# A Nanobody Interface on a GreA/GreB C-Terminal Domain-Containing Protein

## The sequences and the site

The target was the transcription elongation factor GreA/GreB C-terminal domain-containing protein from *Pararcticibacter amylolyticus*, and the binder was a nanobody. Every structure and every outcome below is a prediction model's view of the interface, not a laboratory measurement, so whether any of these designs binds is unknown.

Target sequence: MVRETRLILTETDFRLLTEFLMEDLHMPVYNRKKLQWKLKTARIVDKEWLPLNVVTTNSNVLVLNTTKNQTFTVHIVSPEDYDGSSHQILVSDPLAVALLGYSRGEDVECELPSGINRLKVLSVCQLSTGEVLV

Starting nanobody sequence: EVQLVESGGGLVQPGGSLRLSCTASGMILSILAMGWYRQAPGNQRELAATITDDGYTVYADSVKGRFTISRDKNTVYLQMNSLKPEDTAVYYCHLWVFVGRRSLGDYWGQGTQVTVSS

Co-folded model of the target and the binder:
């Protein structure tokens, strides 16, 4: 069994992130390099094969900012699903771009206006997968 | 209709110990994460410890080695040893859960005071 050491993206997320890389002229150099590496190395899967603890579009993520020792929840949504609800961020948001493809327990670094932020994915809830017991 | 019942706070001398507990009840399908956060006067609420449904734990650096989080079903515990005056805060239980049909819940307890003072 090959140990899973790579980021995992759905085909949809891969296409969206590729578009952002090509179109966002204001992306910080740090974030651009991280995104390029993510796209080169990530394993691409169909959404029904995505592991449940992987950050994807239409997931809720409990995130720790280890620099500030504060947690927050984000709900990553596509533009067509954005309605301004609490915690929503667009998939194009720098924070969402940084988080996509990471699994629970992994550390994520991205450049925000406050500088380089160190984040940890504490938990992921994929609302689009239908895996929840009823 | 998720309810959190916290207990175990109080006044303790430096070097002492306390054990916090928090029991979740109500319409819960599954618990994704439980945790303890704290807020000292004038500060923002910050993580002390969190534990996921499969036992993955994260501690703030300021409490590593002194605090231990554990979980038994719907109850989360925080064992706090070697308490220091800077641990004085209101401690909040946090619950990140599925409730009802595919509804994500983010619930907080009302808080329990921990005071470390001689």
């Amino acid at each position: 069994m090959v140990r899973e050491t790579r980021l995992i993206l759905t085909e949809t997320d891969f296409r969206l992130l590729t578009e952002f890389l090509m179109e966002d002229l204001h992306m910080p150099v740090y974030n651009r390099k991280k995104l390029q590496w993510k796209l080169k190395t990530a394993r691409i899967v169909d959404k029904e094969w995505l592991p449940l603890n992987v950050v994807t579009t239409n997931s809720n993520v409990l995130v720790l900012n280890t620099t500030k020792n504060q947690t927050f929840t984000v709900h990553i949504v596509s533009p067509e699903d954005y309605d301004g609800s609490s915690h929503q961020i667009l998939v194009s948001d720098p924070l969402a771009v940084a988080l996509l493809g990471y699994s629970r327990g992994e550390d994520v670094e991205c450049e925000l206006p406050s500088g380089i932020n160190r984040l940890k994915v504490l938990s992921v809830c994929q609302l689009s997968t239908g895996e929840v017991l009823v | 209709e998720v309810q959190l019942v916290e207990s175990g706070g109080g006044l303790v001398q430096p070097g002492g110990s306390l054990r916090l507990s928090c029991t979740a009840s109500g319409m819960i399908l599954s618990i994704l994460a439980m945790g303890w956060y704290r807020q000292a006067p004038g500060n923002q609420r910050e993580l002390a410890a969190t534990i996921t449904d499969d036992g993955y734990t994260v501690y703030a650096d300021s409490v590593k080695g002194r605090f231990t989080i554990s979980r038994d079903k719907n109850t989360v515990y925080l064992q706090m040893n070697s308490l220091k005056p800077e641990d004085t805060a209101v401690y909040y239980c946090h619950l990140w859960v599925f409730v009802g049909r595919r509804s994500l819940g983010d619930y907080w307890g009302q808080g329990t005071q921990v005071t470390v003072s001689s």

Binder residues are numbered sequentially along the chain, not by an antibody scheme.

The modelled site lay mostly on target strands. Leu62, Leu122 and Cys125 offered greasy surface, Asn60, Thr71 and Thr73 offered polar groups among them, and Arg104 supplied a positive charge to one side. In the starting design, binder Trp96 in CDR3 covered target Asn60, Val61, Leu62, Thr73 and Ser123. Binder Leu32 and Phe98 rested on Cys125, and Leu104 on Asn60. In CDR2, Asp54 formed a salt bridge with target Arg104, Thr52 hydrogen-bonded to the same arginine, and Tyr56 lay against it. Framework residues Tyr37, Gln44, Glu46 and Leu47 lined the target stretch from Leu64 to Thr71.

Each round edited the best design so far, called the incumbent.

## The CDR1 and CDR3 core

The first round combined S30G + W96G + F98Y. Binder Ser30 had no steady target contact, whereas Trp96 and Phe98 held the core positions just described. Predicted affinity fell sharply, and the starting design remained the incumbent. The model gave no dependable placement for the variant, so its new contacts cannot be read. Glycine at 96 removed a large aromatic surface, which may have contributed, but the three edits were not separated.

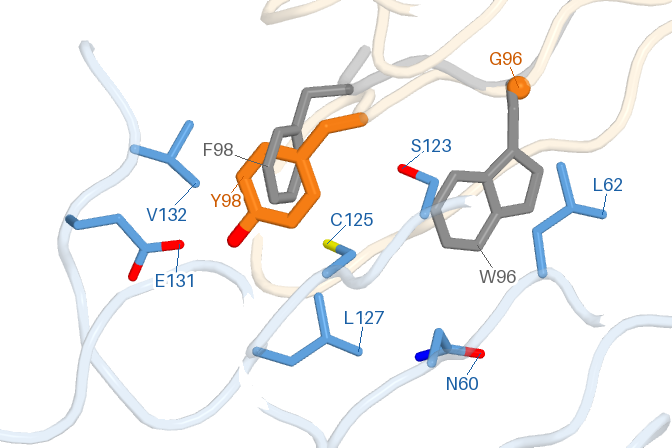
W96G and F98Y near target Asn60, Leu62, Ser123, Cys125, Leu127, Glu131 and Val132, with the variant laid onto the earlier design's pose; old side chains are gray, new ones orange and target residues blue. Only one of the repeated predictions is pictured each time, with dashes for its possible hydrogen bonds; the discussion ignores those that don't recur across predictions.

The next round joined L32I + L104V + G105A. Leu32 had rested on target Cys125 and Leu104 on Asn60, while Gly105 touched nothing steadily. The variant scored above the incumbent and replaced it, carrying all three edits forward. The binder shifted: Ile32 now met Leu62, Val104 met Thr73, and Ala105 still made no steady contact. Tyr37 moved its packing from Thr71 to Gln70 and hydrogen-bonded to the backbone of Thr71. The backbone of Arg45 gained a hydrogen bond to Gln70, while Gln44 lost its own and Thr50 left Leu122. With contacts both won and lost, this list does not explain the gain.

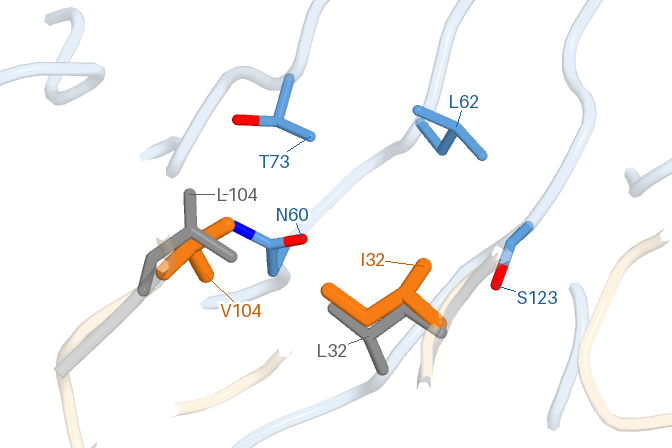
L32I and L104V beside target Asn60, Leu62, Thr73 and Ser123, with the old binder laid onto the new pose.

A further round tested W96L + F98A + R102L. In the shifted pose, Trp96 lay against target Leu62, Phe72, Thr73 and His87 and hydrogen-bonded to Thr71. Phe98 covered Asn60 and Cys125, and Arg102 had no steady partner. Predicted binding was much weaker, so the incumbent stayed. No reliable pose emerged. Two aromatic rings had been lost together, a plausible cost on this surface, though neither loss was isolated.

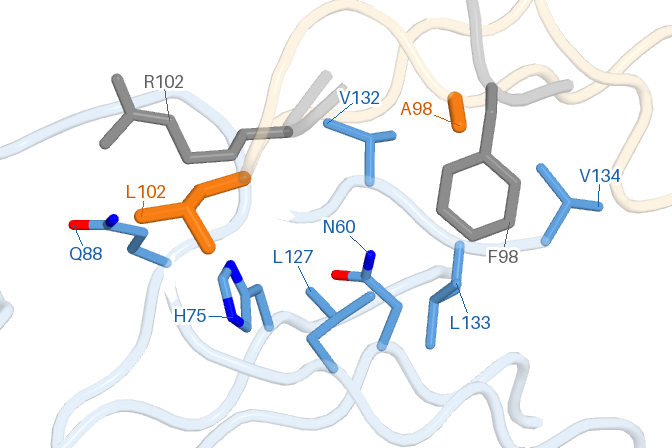
F98A and R102L near target Asn60, His75, Gln88, Leu127, Val132, Leu133 and Val134.

I32S + D54P + V104K came next. Ile32 rested on target Leu62, Asp54 held its salt bridge with Arg104, and Val104 lay on Thr73. The combination was predicted to weaken binding severely and was dropped. Its placement was too uncertain to show new contacts. Proline cannot supply the negative charge that Asp54 offered Arg104, one likely contributor among three untangled edits.

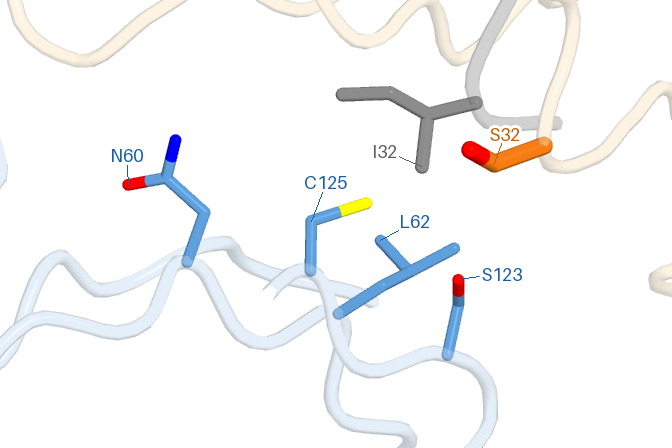
I32S near target Asn60, Leu62, Ser123 and Cys125.

## CDR3 positions 96 and 101

One round changed a single residue, W96H. The tryptophan still packed on target Leu62, Phe72, Thr73 and His87, with its hydrogen bond to Thr71. Predicted affinity rose, and His96 joined the incumbent. Histidine kept Leu62, Phe72, Thr73 and the hydrogen bond, added packing on Thr71, and gave up His87. Elsewhere, Phe98 reached Val132 and Arg101 formed a salt bridge with Glu131, while Val104 left Thr73. A smaller aromatic ring that could still hydrogen-bond probably suited this particular pose.

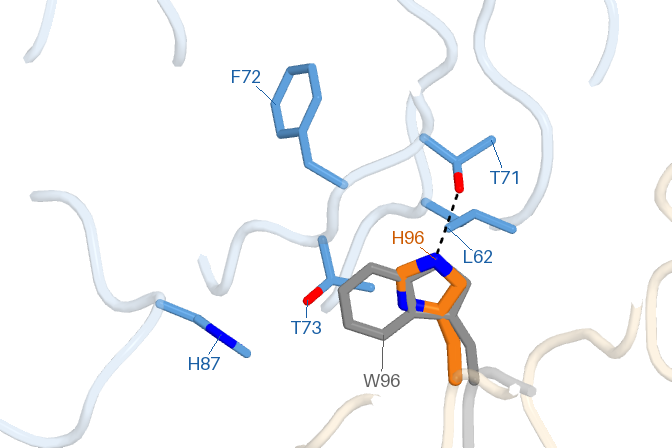
W96H beside target Leu62, Thr71, Phe72, Thr73 and His87.

R101P was then tried alone. Arg101 packed on and formed a salt bridge with target Glu131, and its backbone hydrogen-bonded to the backbone of Val132. The edit scored below the incumbent, a plain loss, and was not kept. Pro101 only grazed Leu127, and binder Leu29 lost its contact with Val132. The missing positive charge opposite Glu131 is the simplest explanation.

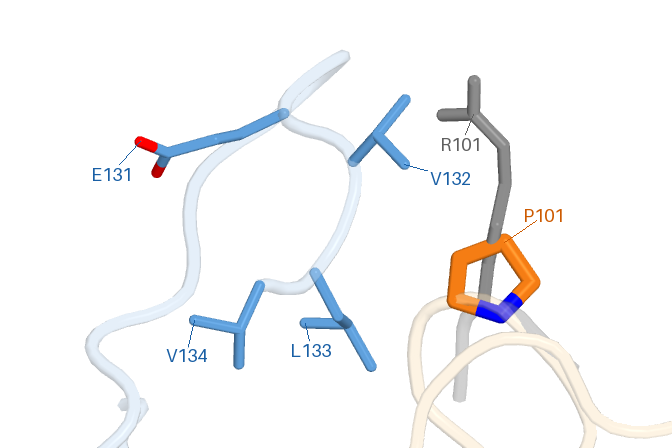
R101P near target Glu131, Val132, Leu133 and Val134.

## CDR1 against the central strands

The following round combined I32L + A33F + H96L. Ile32 rested on target Leu62, Ala33 made only a marginal contact with the same leucine, and His96 held its Thr71 hydrogen bond and surrounding contacts. Predicted binding was far weaker, leaving the incumbent unchanged. The model did not settle on a trustworthy pose. Leucine at 96 kept greasy character but had no side-chain hydrogen bond to offer, which may have hurt. The other two edits could also have mattered.

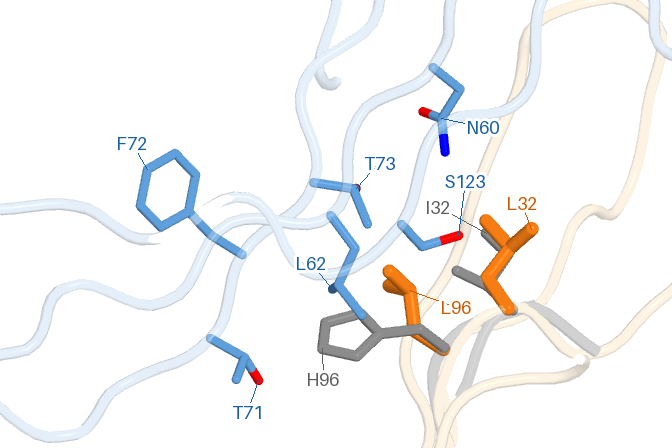
I32L and H96L near target Asn60, Leu62, Thr71, Phe72, Thr73 and Ser123, with the variant laid onto the earlier design's pose.

I32Y + Y56H + R101M followed. Ile32 still met target Leu62. Tyr56 lay across Arg104, Gly105 and Leu122, and Arg101 retained its links to Glu131 and Val132. Predicted affinity dropped steeply, and none of the edits was retained. Again the variant had no clear placement. Methionine removed the charge facing Glu131, in line with the loss seen for proline there, but the size of this drop cannot be assigned to one edit.

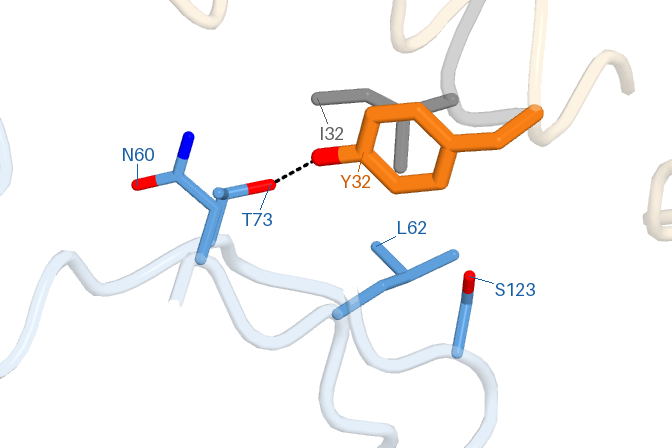
I32Y beside target Asn60, Leu62, Thr73 and Ser123.

The next combination was I32L + H96W + V99I. Ile32 touched target Leu62, His96 held the Thr71 region, and Val99 had no steady contact. This set was predicted to strengthen binding and became the incumbent with all three edits. The pose shifted again. Leu32 rested on Cys125, and Trp96 spanned Asn60, Val61, Leu62, Thr73, Ser123 and Cys125 with a hydrogen bond to Thr73. Ile99 stayed without a steady partner. Tyr37 returned to packing on Thr71, Gln44 regained its hydrogen bond to Gln70, and Glu46 met Asn69. Contacts from Leu29 to Val132 and from Tyr37 to Gln70 and the Thr71 backbone were lost. The broad aromatic surface of Trp96 probably helped in this pose, although the edits arrived together.

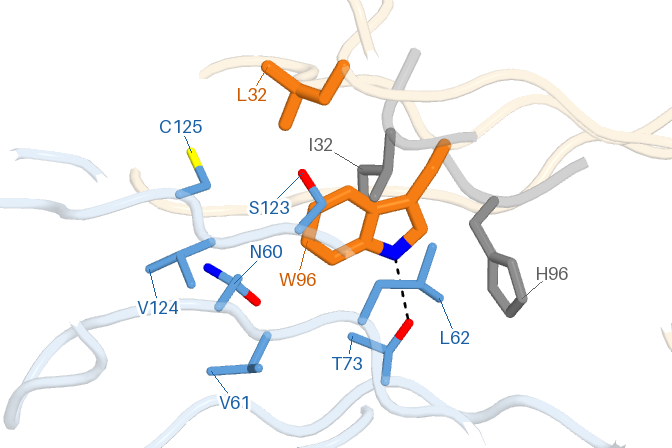
I32L and H96W near target Asn60, Val61, Leu62, Thr73, Ser123, Val124 and Cys125.

## The CDR2 and CDR3 rim

Y56G + R101S + R102I tested the rim. Tyr56 lay against target Arg104 and Gly105. Arg101, in the new pose, had no steady contact. Arg102 packed on Leu127 while its backbone hydrogen-bonded to Asn60. The variant ranked far below the incumbent, which stood. Gly56 touched nothing steadily, Ser101 brushed Leu127, and Ile102 kept Leu127 without the backbone bond. Thr50 gained Leu122, Asp53 formed a salt bridge with Arg104, and Asp54 packed on that arginine. Those gains did not rescue the prediction. Loss of the Tyr56 ring is a reasonable suspect, not a proven cause.

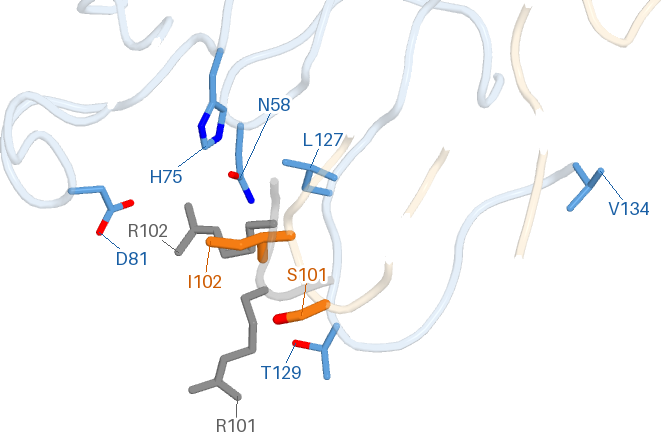
R101S and R102I near target Asn58, His75, Asp81, Leu127, Thr129 and Val134.

## Around Ala33

A33W was tested alone. The small Ala33 side chain just reached target Leu62. The edit was expected to hurt badly, and alanine stayed. No dependable pose was available to show where Trp33 went. Its much greater bulk was probably difficult to accommodate beside the core.

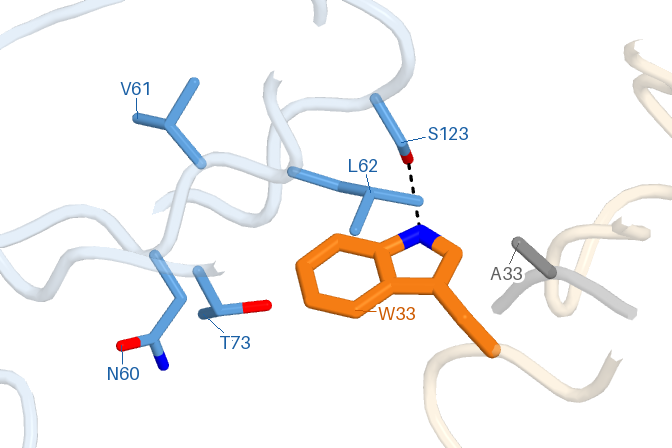
A33W near target Asn60, Val61, Leu62, Thr73 and Ser123.

Another round paired that position with two others: A33F + W96L + V104K. Ala33 remained close to target Leu62, Trp96 held its wide contact and Thr73 hydrogen bond, and Val104 packed on Asn60 and Cys125. Predicted binding was again much weaker, and the incumbent survived. The new contacts could not be resolved. Replacing Trp96 removed both an aromatic surface and a hydrogen bond, a likely handicap, but the added bulk and the new charge confound the comparison.

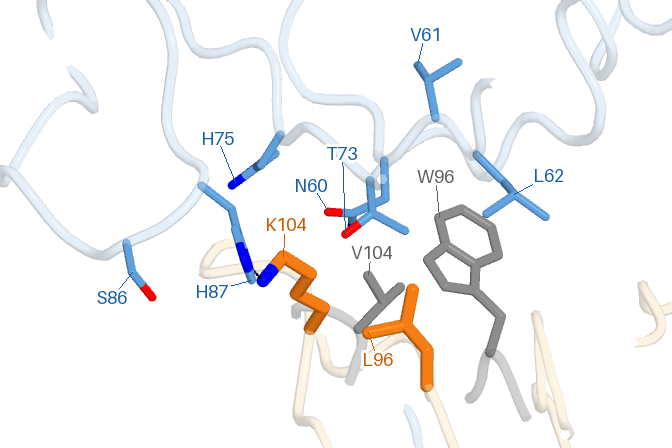
W96L and V104K near target Asn60, Val61, Leu62, Thr73, His75, Ser86 and His87.

Then came A33V + T50E + D106E. Ala33 skimmed target Leu62, Thr50 skimmed Leu122, and Asp106 came near Thr73 and His87. Predicted affinity fell heavily, so these edits were discarded. This time a pose was available, and it had moved. Val33 lightly touched Leu62 and Leu122, Glu50 hydrogen-bonded to Thr71, and Glu106 had no steady contact. Leu32 switched from Cys125 to Leu62, and Tyr37 lost both its packing and hydrogen bond at Thr71. Asp53 gained a salt bridge with Arg104, and Tyr56 met Leu64. Placing a negative charge near greasy Leu122 may have been costly, though no edit was isolated.

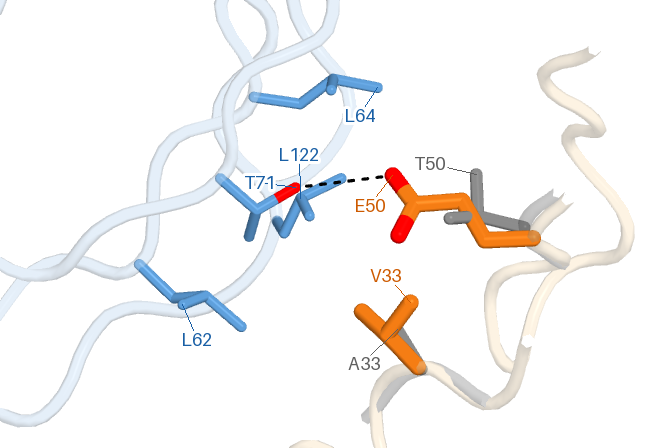
A33V and T50E near target Leu62, Leu64, Thr71 and Leu122, with the old binder laid onto the new pose.

## Outer CDR3 and CDR2 contacts

L32V + R101S + D106K changed three separated positions. Leu32 rested on target Cys125, Arg101 had no steady partner, and Asp106 sat at the edge of Thr73 and His87. The set was predicted to weaken binding greatly and was rejected. With no reliable pose and only one substantial old contact among these positions, the modelled interface does not explain the scale of the loss.

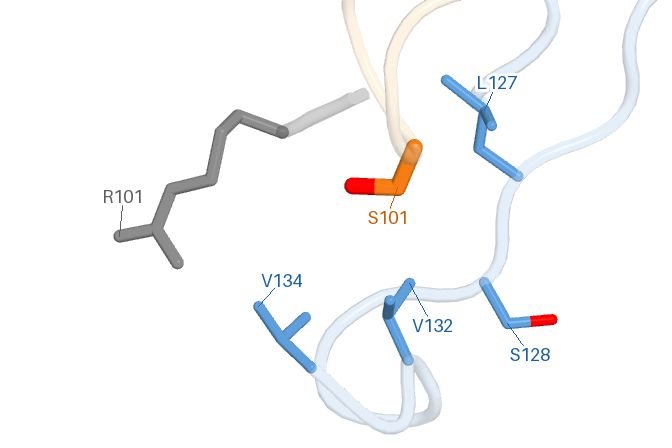
R101S near target Leu127, Ser128, Val132 and Val134, with the variant laid onto the earlier design's pose.

T50P + T52V + R102G returned to CDR2 and its CDR3 neighbour. Thr50 barely met target Leu122, Thr52 hydrogen-bonded to Arg104, and Arg102 combined its Leu127 packing with a backbone hydrogen bond to Asn60. Predicted binding was far weaker, and the incumbent was kept. Pro50 and Val52 both packed on Leu122, while Gly102 kept only the backbone bond. The pose shifted: Leu32 moved from Cys125 to Leu62, Tyr37 exchanged packing on Thr71 for a hydrogen bond to its backbone, and Leu47 met Asn69. Gln44 lost its hydrogen bond to Gln70. Valine could not replace Thr52's polar link to Arg104, a plausible part of the loss.

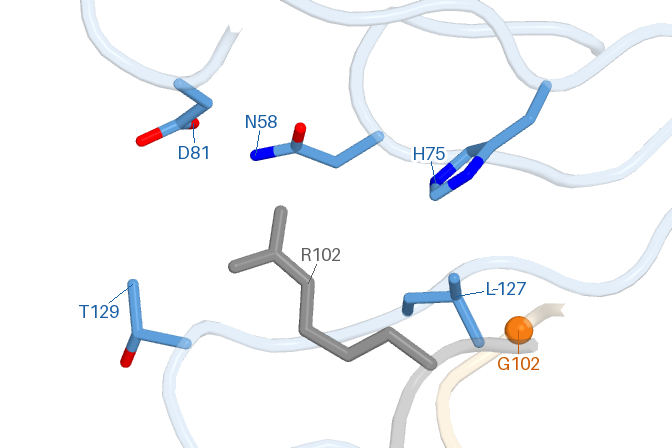
R102G near target Asn58, His75, Asp81, Leu127 and Thr129.

## The complete interface

The best design overall was the incumbent set by I32L + H96W + V99I.

Final nanobody sequence: EVQLVESGGGLVQPGGSLRLSCTASGMILSILAMGWYRQAPGNQRELAATITDDGYTVYADSVKGRFTISRDKNTVYLQMNSLKPEDTAVYYCHLWVFIGRRSVADYWGQGTQVTVSS

Relative to the start, it carried V99I + L104V + G105A; positions 32 and 96 had returned to leucine and tryptophan. Its predicted binding was far stronger than the starting design's. Ile99 and Ala105 made no steady target contacts when introduced, so their individual value remains unclear.

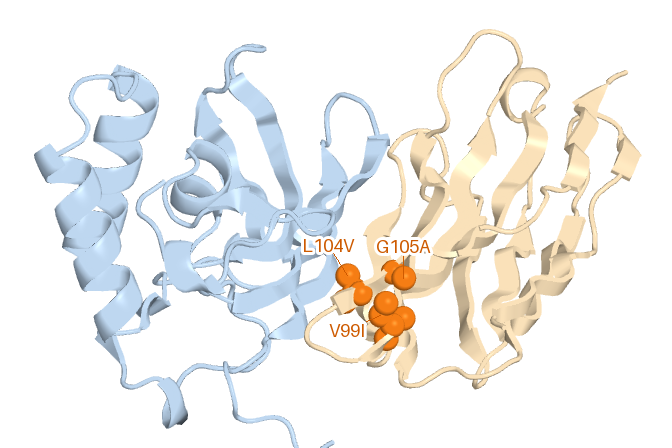
The whole final complex, with the target pale blue, the binder pale orange and the side chains that differ from the start shown as orange spheres.

## What this target wants from a binder

The predictions favored an aromatic residue at binder position 96, able to cover target Leu62 and hydrogen-bond to Thr71 or Thr73. Histidine improved one pose and tryptophan served another, so the best ring depended on its surroundings. Leucine and glycine appeared only in sharply weaker combinations.

Position 32 favored a greasy side chain against Leu62 or Cys125. Both isoleucine and leucine occurred in improved designs, while serine, tyrosine and valine occurred only in losing sets. Position 33 favored small alanine: tryptophan alone was predicted to hurt badly, and phenylalanine and valine fared poorly in combinations. Phe98 and Val104 completed the greasy CDR3 surface, where alanine or tyrosine at 98 and lysine at 104 were unpromising but never isolated.

Around target Arg104, the predictions favored keeping Asp54's negative charge, Thr52's hydrogen bond and Tyr56's aromatic contact, though each was changed only alongside other edits. At the other edge, Arg102 was worth keeping for Leu127 and Asn60, with the same doubt. Arg101 mattered most clearly in the pose where it met Glu131; its later role was uncertain. The framework contacts of Tyr37, Gln44, Glu46 and Leu47 also merit preservation, though none was edited directly.

The main things to avoid were bulk at 33, loss of the ring at 96 and, more tentatively, charge placed against the greasy centre. New contacts alone were a poor guide: several variants gained them and were still predicted to bind much more weakly.